Researcher: The target is a bacterial heme-binding protein: MLDYKTLGLEEAQRVIDAVIAYAREIDHPGIAVCVVDKGGEIIALARMDGKAARFTRAAHRKAYTGAIFERDTKGVIKFWDGQAKQGHRGPTDWNDTMITTLPGGYVVCHGKDVVGGVGVAGGNQQFSDEAFAELAIEALGEGFRHRVDWEQGR

The starting binder is a nanobody, numbered sequentially rather than by an antibody scheme: EVQLQESGGGLVQAGGSLRLSCAASGRIAVGANVGWFRQAPGKEREFVAEIKWAVGITYYADSVKGRFTISRDNAKNTVYLQMNSLKPEDTAVYYCAARRFFRREYDYWGQGTQVTVSS

Backbone model:
Amino acid sequence: MLDYKTLGLEEAQRVIDAVIAYAREIDHPGIAVCVVDKGGEIIALARMDGKAARFTRAAHRKAYTGAIFERDTKGVIKFWDGQAKQGHRGPTDWNDTMITTLPGGYVVCHGKDVVGGVGVAGGNQQFSDEAFAELAIEALGEGFRHRVDWEQGR
Amino acid sequence: EVQLQESGGGLVQAGGSLRLSCAASGRIAVGANVGWFRQAPGKEREFVAEIKWAVGITYYADSVKGRFTISRDNAKNTVYLQMNSLKPEDTAVYYCAARRFFRREYDYWGQGTQVTVSS
């Protein structure tokens, strides 16, 4: 049997509340934000009123990808390029339609442990999806971080 | 953890100008608000101005609107307070402070710099 850490509802609620409150405070047009557990399953998801439904799924896919690839979504491009150099056909060959490389998905780490993911969709030039994802990590507090790529030994 | 260091205080005549600087050591968080407070002798510390570090949105106390301007330089990791049309009532110790967006209270404080406005 293995023990593992994952984000819970209290952490997910804290992230959702904090990130949406910030979006309102800066008068942002609106976002969707999703928090997933270590397995990539939704703990919490919110979409601000007036945002098109597609942003809900985009936020989920970004959070999922961060958790599953154990790195931020923009880091998955580097992994993908390495697979292509070896002649592999890439993510469509894996038949996982949840994977995305769009920026705004962060792996959530606590110390050395991957505990879940966060995804944001609907950012703009004033405040990007990745800036909102950074706020999510900040709202989680001490010991939480994200990473663009694999850390050595993990 | 960010450490804050004020500079630029001094003695100035009424109607004059002064620019305060707040240099931060370490990374300023994306959601940080950085601001200025002041405390005159025998009075409570009062809010002067703040800026949202990442987006540059500013807020001012009514007593300083139109006279003071807060700004930031991301490359120098520094926040400025340009004080124009200074009055004797502006005499105080000025403090730079920072808070995270999810907190109401400022948790990081500088040592303070004295501003004295002579009549």

Modeller: All structures and outcomes here are computed predictions, with no experimental confirmation.

Researcher: If the I28L mutant were built, would it beat the starting binder?

Modeller: Most likely, yes. It is predicted to bind better and becomes the parent for further edits. Neither side chain at this CDR1 position makes steady contact with the target, and binder R27 loses its salt bridge to target E134, so the contacts don't explain the gain.

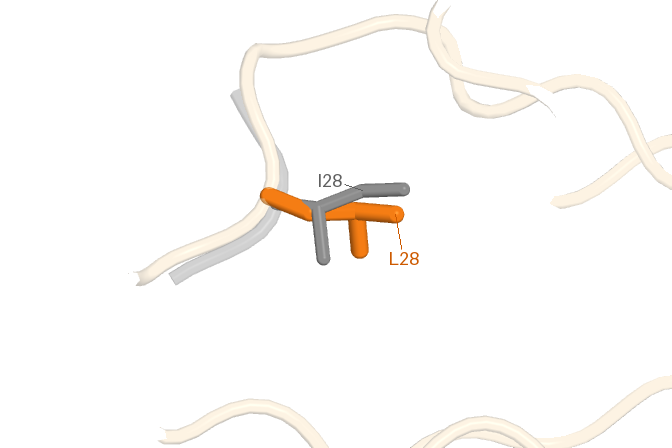
I28L has no target residue near enough to draw; close-ups show old side chains in gray, new ones in orange and target residues in blue. Throughout, dashed lines are the polar contacts of just the one model drawn; the description keeps to bonds found in a majority of the models.

Researcher: Where does V55Y land relative to the parent?

Modeller: Far below it in predicted binding. In CDR2, V55 rests against the target's hydrophobic I26 and F127. The mutant has no reliable placement, perhaps because tyrosine is too large for that spot.

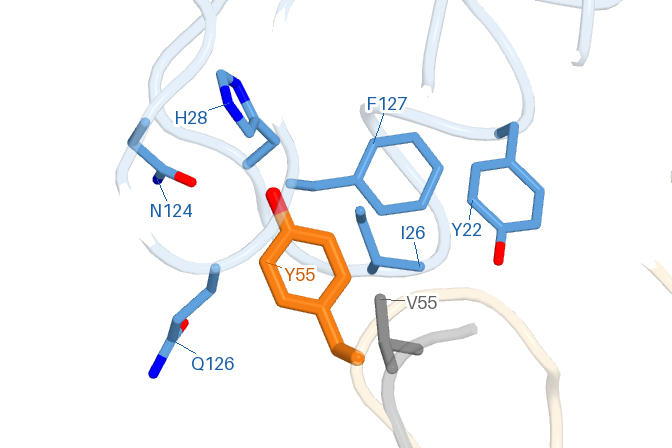
V55Y, laid onto the parent's pose, near target I26, Q126 and F127.

Researcher: Tighter or looser binding after G31S/F102Y?

Modeller: Neither, as modelled, so the parent stays. In CDR1, serine hydrogen-bonds to target E138, as the glycine backbone does. In CDR3, tyrosine keeps phenylalanine's packing against target E138 and A139 and adds a hydrogen bond to the E138 backbone. Binder F101 trades target A18 and L135 for A21 and E25. The rearrangement brings no net benefit.

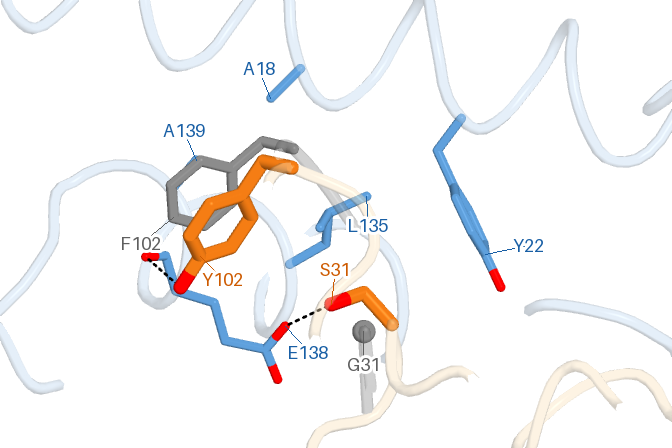
G31S/F102Y with target A18, Y22, L135, E138 and A139.

Researcher: Is G31L/K52R worth making?

Modeller: Probably not; binding is predicted to fall sharply. In the parent, the G31 backbone bonds to target E138, while K52 in CDR2 lies against target Y22 and E25 and forms a salt bridge with the latter. The mutant's binding geometry is uncertain, and this pair alone can't show which edit is responsible.

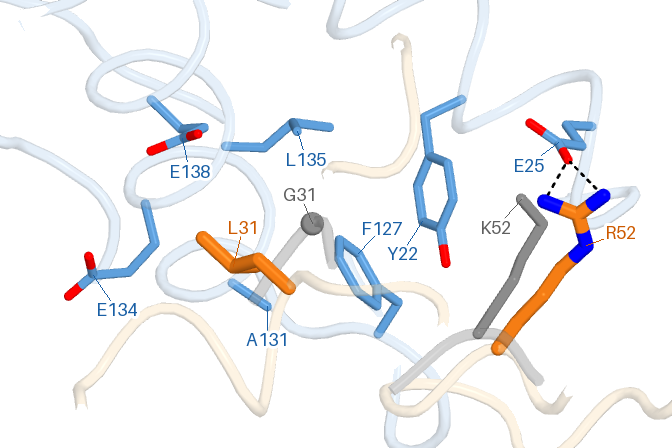
G31L/K52R with target Y22, E25, L135 and E138.

Researcher: Sort K52F into a bin: stronger, weaker or unchanged.

Modeller: Much weaker, by prediction, with no dependable bound structure. Phenylalanine lacks the positive charge that pairs lysine with target E25, a plausible cause.

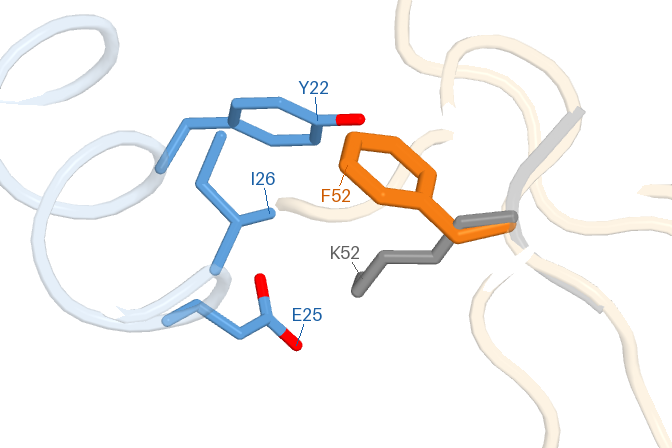
K52F, laid onto the parent's pose, near target Y22, E25 and I26.

Researcher: Would A29K/V30G outdo the parent?

Modeller: Probably not; it is expected to fall far short. In the parent's CDR1, A29 touches target E138, and V30 packs against target F127, E134 and L135 while its backbone bonds to E138. The mutant can't be placed reliably. Glycine removes a hydrophobic side chain and may loosen the loop, but the lysine could also be at fault.

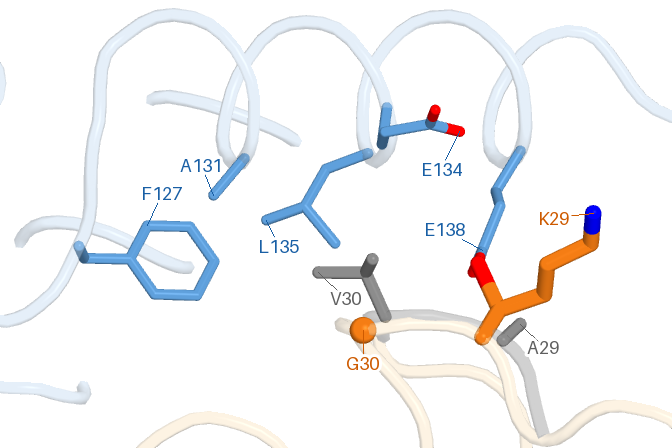
A29K/V30G with target F127, E134, L135 and E138.

Researcher: Where does I57L/F102L stand against the parent?

Modeller: Far above it in predicted binding, so both edits join I28L in the new parent. In CDR2, position 57 shifts its contact from target I26 to E25. In CDR3, position 102 keeps target A139 and exchanges E138 for A18, putting leucine against two small nonpolar side chains.

Elsewhere, binder V30 reaches target A131, binder Y59 hydrogen-bonds to target E25, and binder R100 forms a salt bridge with target E142. That suggests a better seating of all three loops, though this comparison can't divide the credit between the edits.

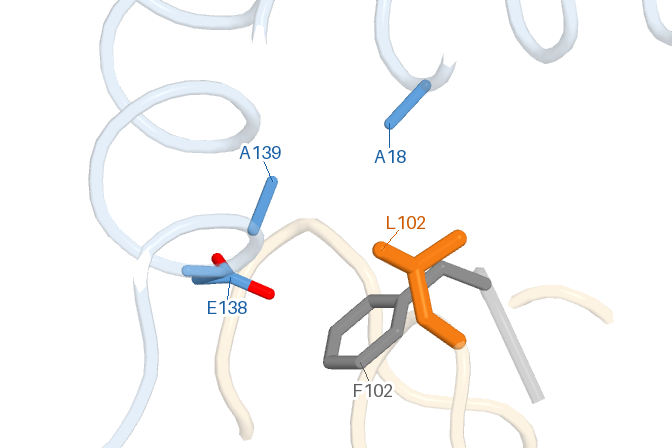
F102L with target A18, E138 and A139.

Researcher: Tighter or looser with R27E/V30I?

Modeller: Much looser, as computed, and without a trustworthy pose. In the current parent, R27 in CDR1 again pairs with target E134, which a glutamate could repel. Isoleucine might also crowd V30's place among target F127, A131, E134 and L135. Either edit could account for the loss.

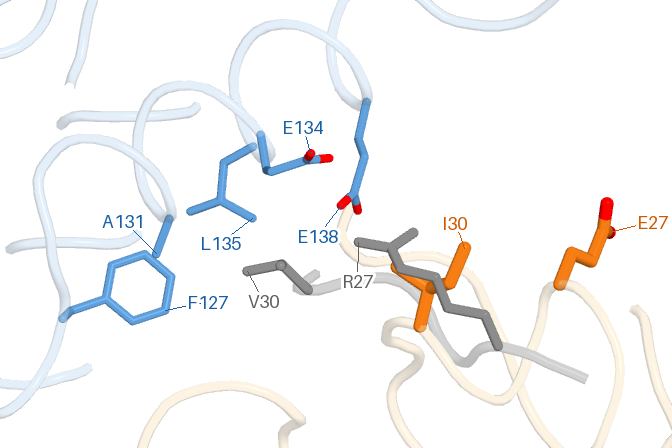
R27E/V30I, laid onto the parent's pose, near target F127, A131, E134 and L135.

Researcher: What about K52R alone? Worth it?

Modeller: Probably not; a large drop in binding is predicted, and no convincing complex emerges. Arginine keeps the charge, so lysine's fit against target Y22 and E25 seems to depend on its slimmer shape too.

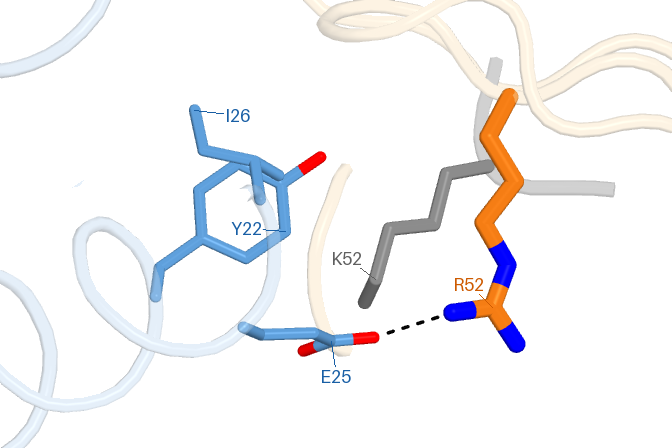
K52R with target Y22, E25 and I26.

Researcher: Which bin for L102G: stronger, weaker or unchanged?

Modeller: Far weaker, as modelled. Glycine has no side chain to cover target A18 and A139 and may make CDR3 more flexible. Where the mutant would sit is unresolved.

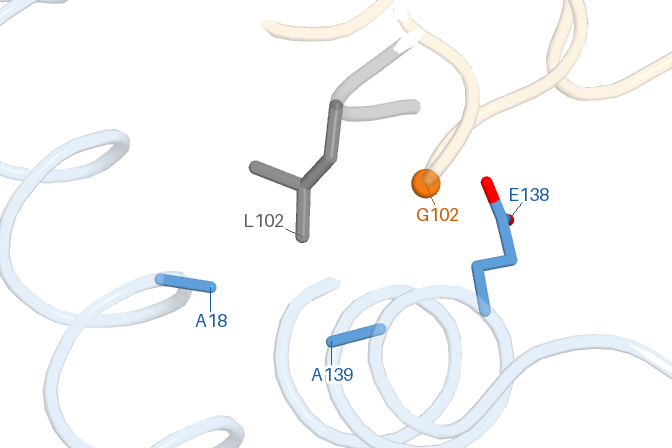
L102G, laid onto the parent's pose, near target A18, E138 and A139.

Researcher: If L102W were built, would it beat the parent?

Modeller: Probably not; predicted binding is far worse. Tryptophan keeps target A139 but loses A18. The links from binder V30, Y59 and R100 to target A131, E25 and E142, respectively, also disappear, suggesting that the large ring shifts the binder's seating.

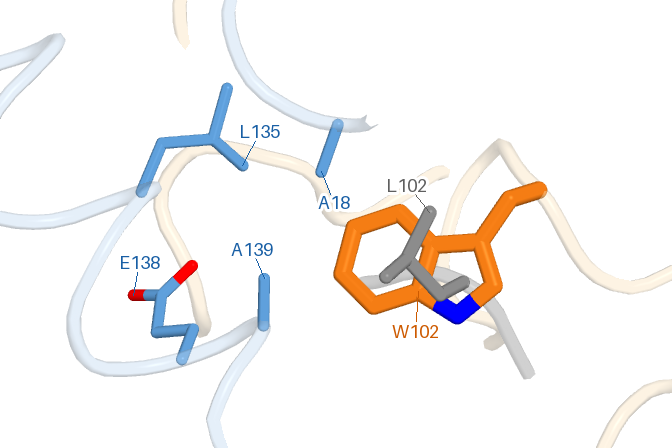
L102W with target A18, L135, E138 and A139.

Researcher: Where does L102F/R103D land?

Modeller: Far below the parent in the predictions, with no well-defined pose. Phenylalanine replaces the leucine lying against target A18 and A139, though earlier parents dock with it. Its CDR3 neighbour R103 has no steady target contact, but aspartate there reverses a charge on a loop facing target E138 and E142. Both shape and repulsion could contribute.

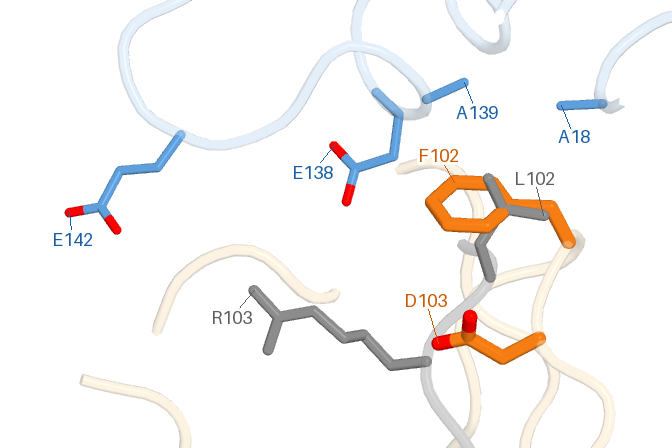
L102F/R103D with target A18, E138, A139 and E142.

Researcher: Tighter or looser after L102I?

Modeller: Much looser, by prediction. Isoleucine touches target A139 but not A18. Binder V55 gains target Q126, yet binder V30 and G31 lose their backbone bonds to target E138, and binder Y59 loses its bond to target E25. Leucine and isoleucine are the same size, so where the side chain branches appears to matter.

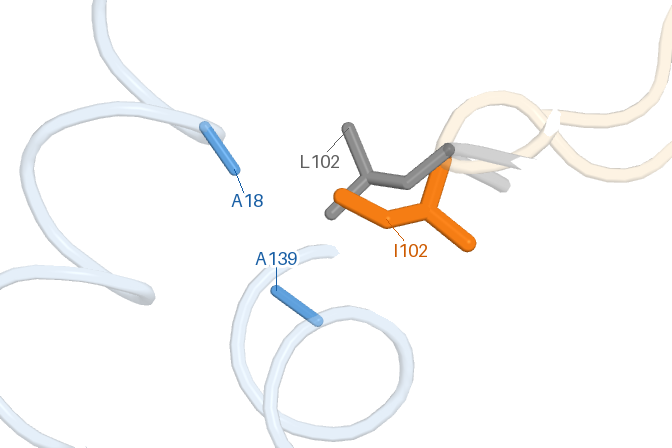
L102I with target A18 and A139.

Researcher: Is K52L worthwhile?

Modeller: Probably not; binding is expected to drop steeply, and the mutant's placement is uncertain. Leucine offers hydrocarbon that might suit target Y22, but it cannot replace lysine's salt bridge to target E25.

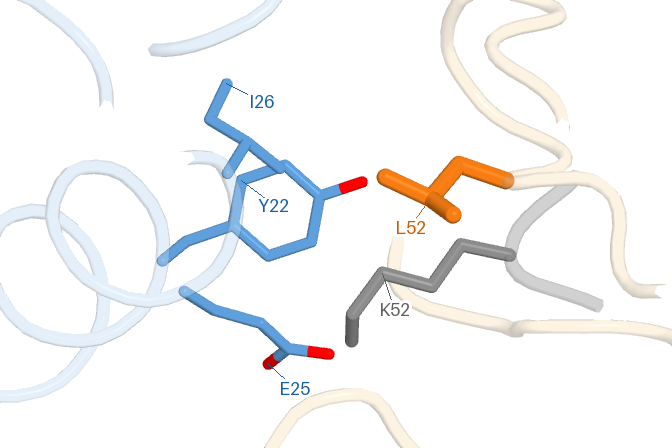
K52L with target Y22, E25 and I26.

Researcher: Does G31R count as stronger, weaker or unchanged?

Modeller: Much weaker, as computed, with no reliable bound arrangement. Arginine could in principle pair with target E138, but glycine already bonds to that residue through its backbone. A long side chain probably obstructs that close approach.

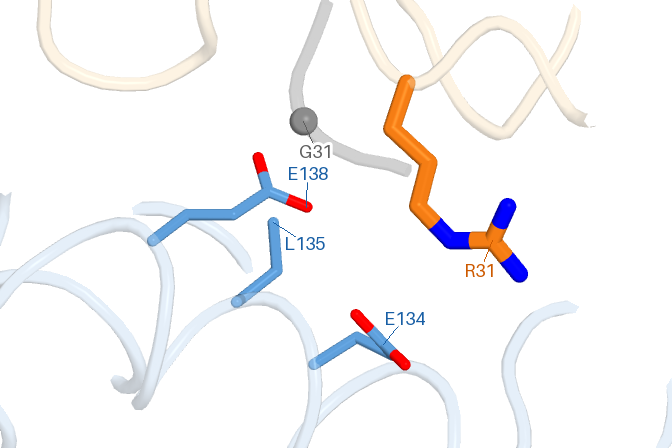
G31R, laid onto the parent's pose, near target E134, L135 and E138.

Researcher: Would F101I bind better than the parent?

Modeller: Probably not; it is predicted to fall far short. In CDR3, F101 spans target A18, Y22, L135, E138 and A139. Isoleucine keeps all but Y22, while binder V30 loses target A131 and binder Y59 loses its bond to target E25. The ring's reach to the aromatic Y22 may help position the neighbouring loops.

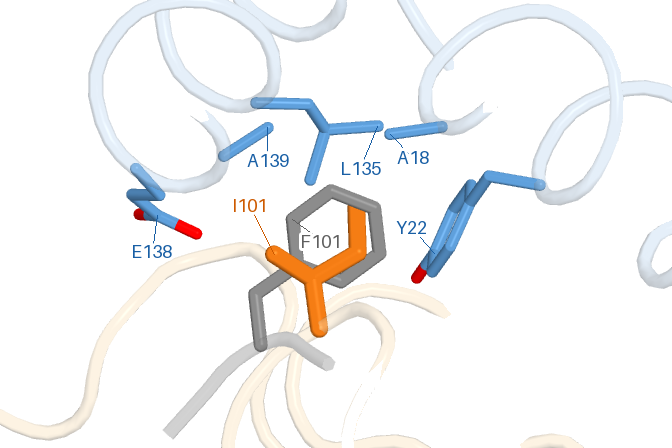
F101I with target A18, Y22, L135, E138 and A139.

Researcher: Where does G31H sit relative to the parent?

Modeller: Far below it in modelled binding, and without a credible pose. Histidine's ring probably leaves too little room for the backbone to approach target E138 as glycine's does.

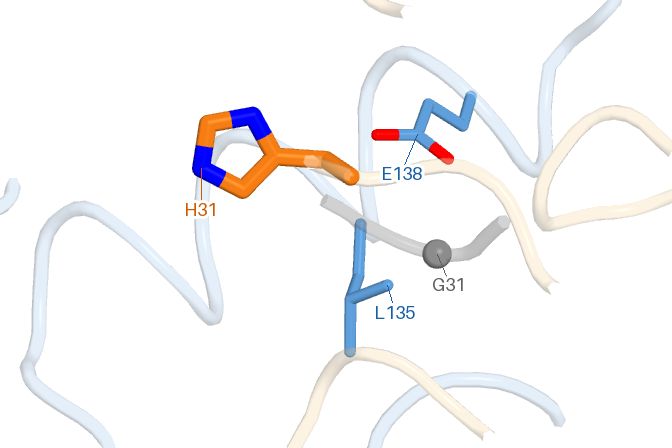
G31H, laid onto the parent's pose, near target L135 and E138.

Researcher: Which design is best overall?

Modeller: I28L/I57L/F102L, which has a confidently modelled interface and is predicted to bind far better than the start: EVQLQESGGGLVQAGGSLRLSCAASGRLAVGANVGWFRQAPGKEREFVAEIKWAVGLTYYADSVKGRFTISRDNAKNTVYLQMNSLKPEDTAVYYCAARRFLRREYDYWGQGTQVTVSS

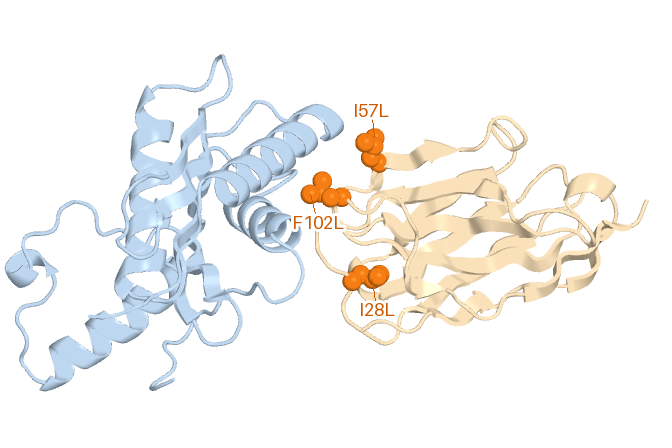
The whole final complex, with the target pale blue, the binder pale orange and the I28L/I57L/F102L side chains as orange spheres.

Researcher: What does this target want from a binder?

Modeller: The predictions favor closely fitted hydrophobic side chains on its largely helical surface, with polar partners for its glutamates. Binder F101 supplies an aromatic ring across target A18, Y22 and L135, and binder L102 covers target A18 and A139. Binder V30 and V55 provide compact packing around target F127. The favored design also has leucines at 57, whose own contribution isn't isolated, and 28, whose benefit is unexplained.

For polar contacts, the predictions favor binder K52 and Y59 at target E25, binder R27 at target E134, and binder R100 at target E142. The binder's backbone at 30 and 31 bonds to target E138, and position 31 is best kept small: glycine, or perhaps serine, which is tolerated alongside F102Y.

They disfavor bulk at binder position 31, tyrosine at 55, isoleucine at 101, and glycine, tryptophan or isoleucine at 102. At 52, phenylalanine, leucine and even arginine fare poorly. Matching charge or hydrophobicity appears insufficient on this surface unless the shape fits too.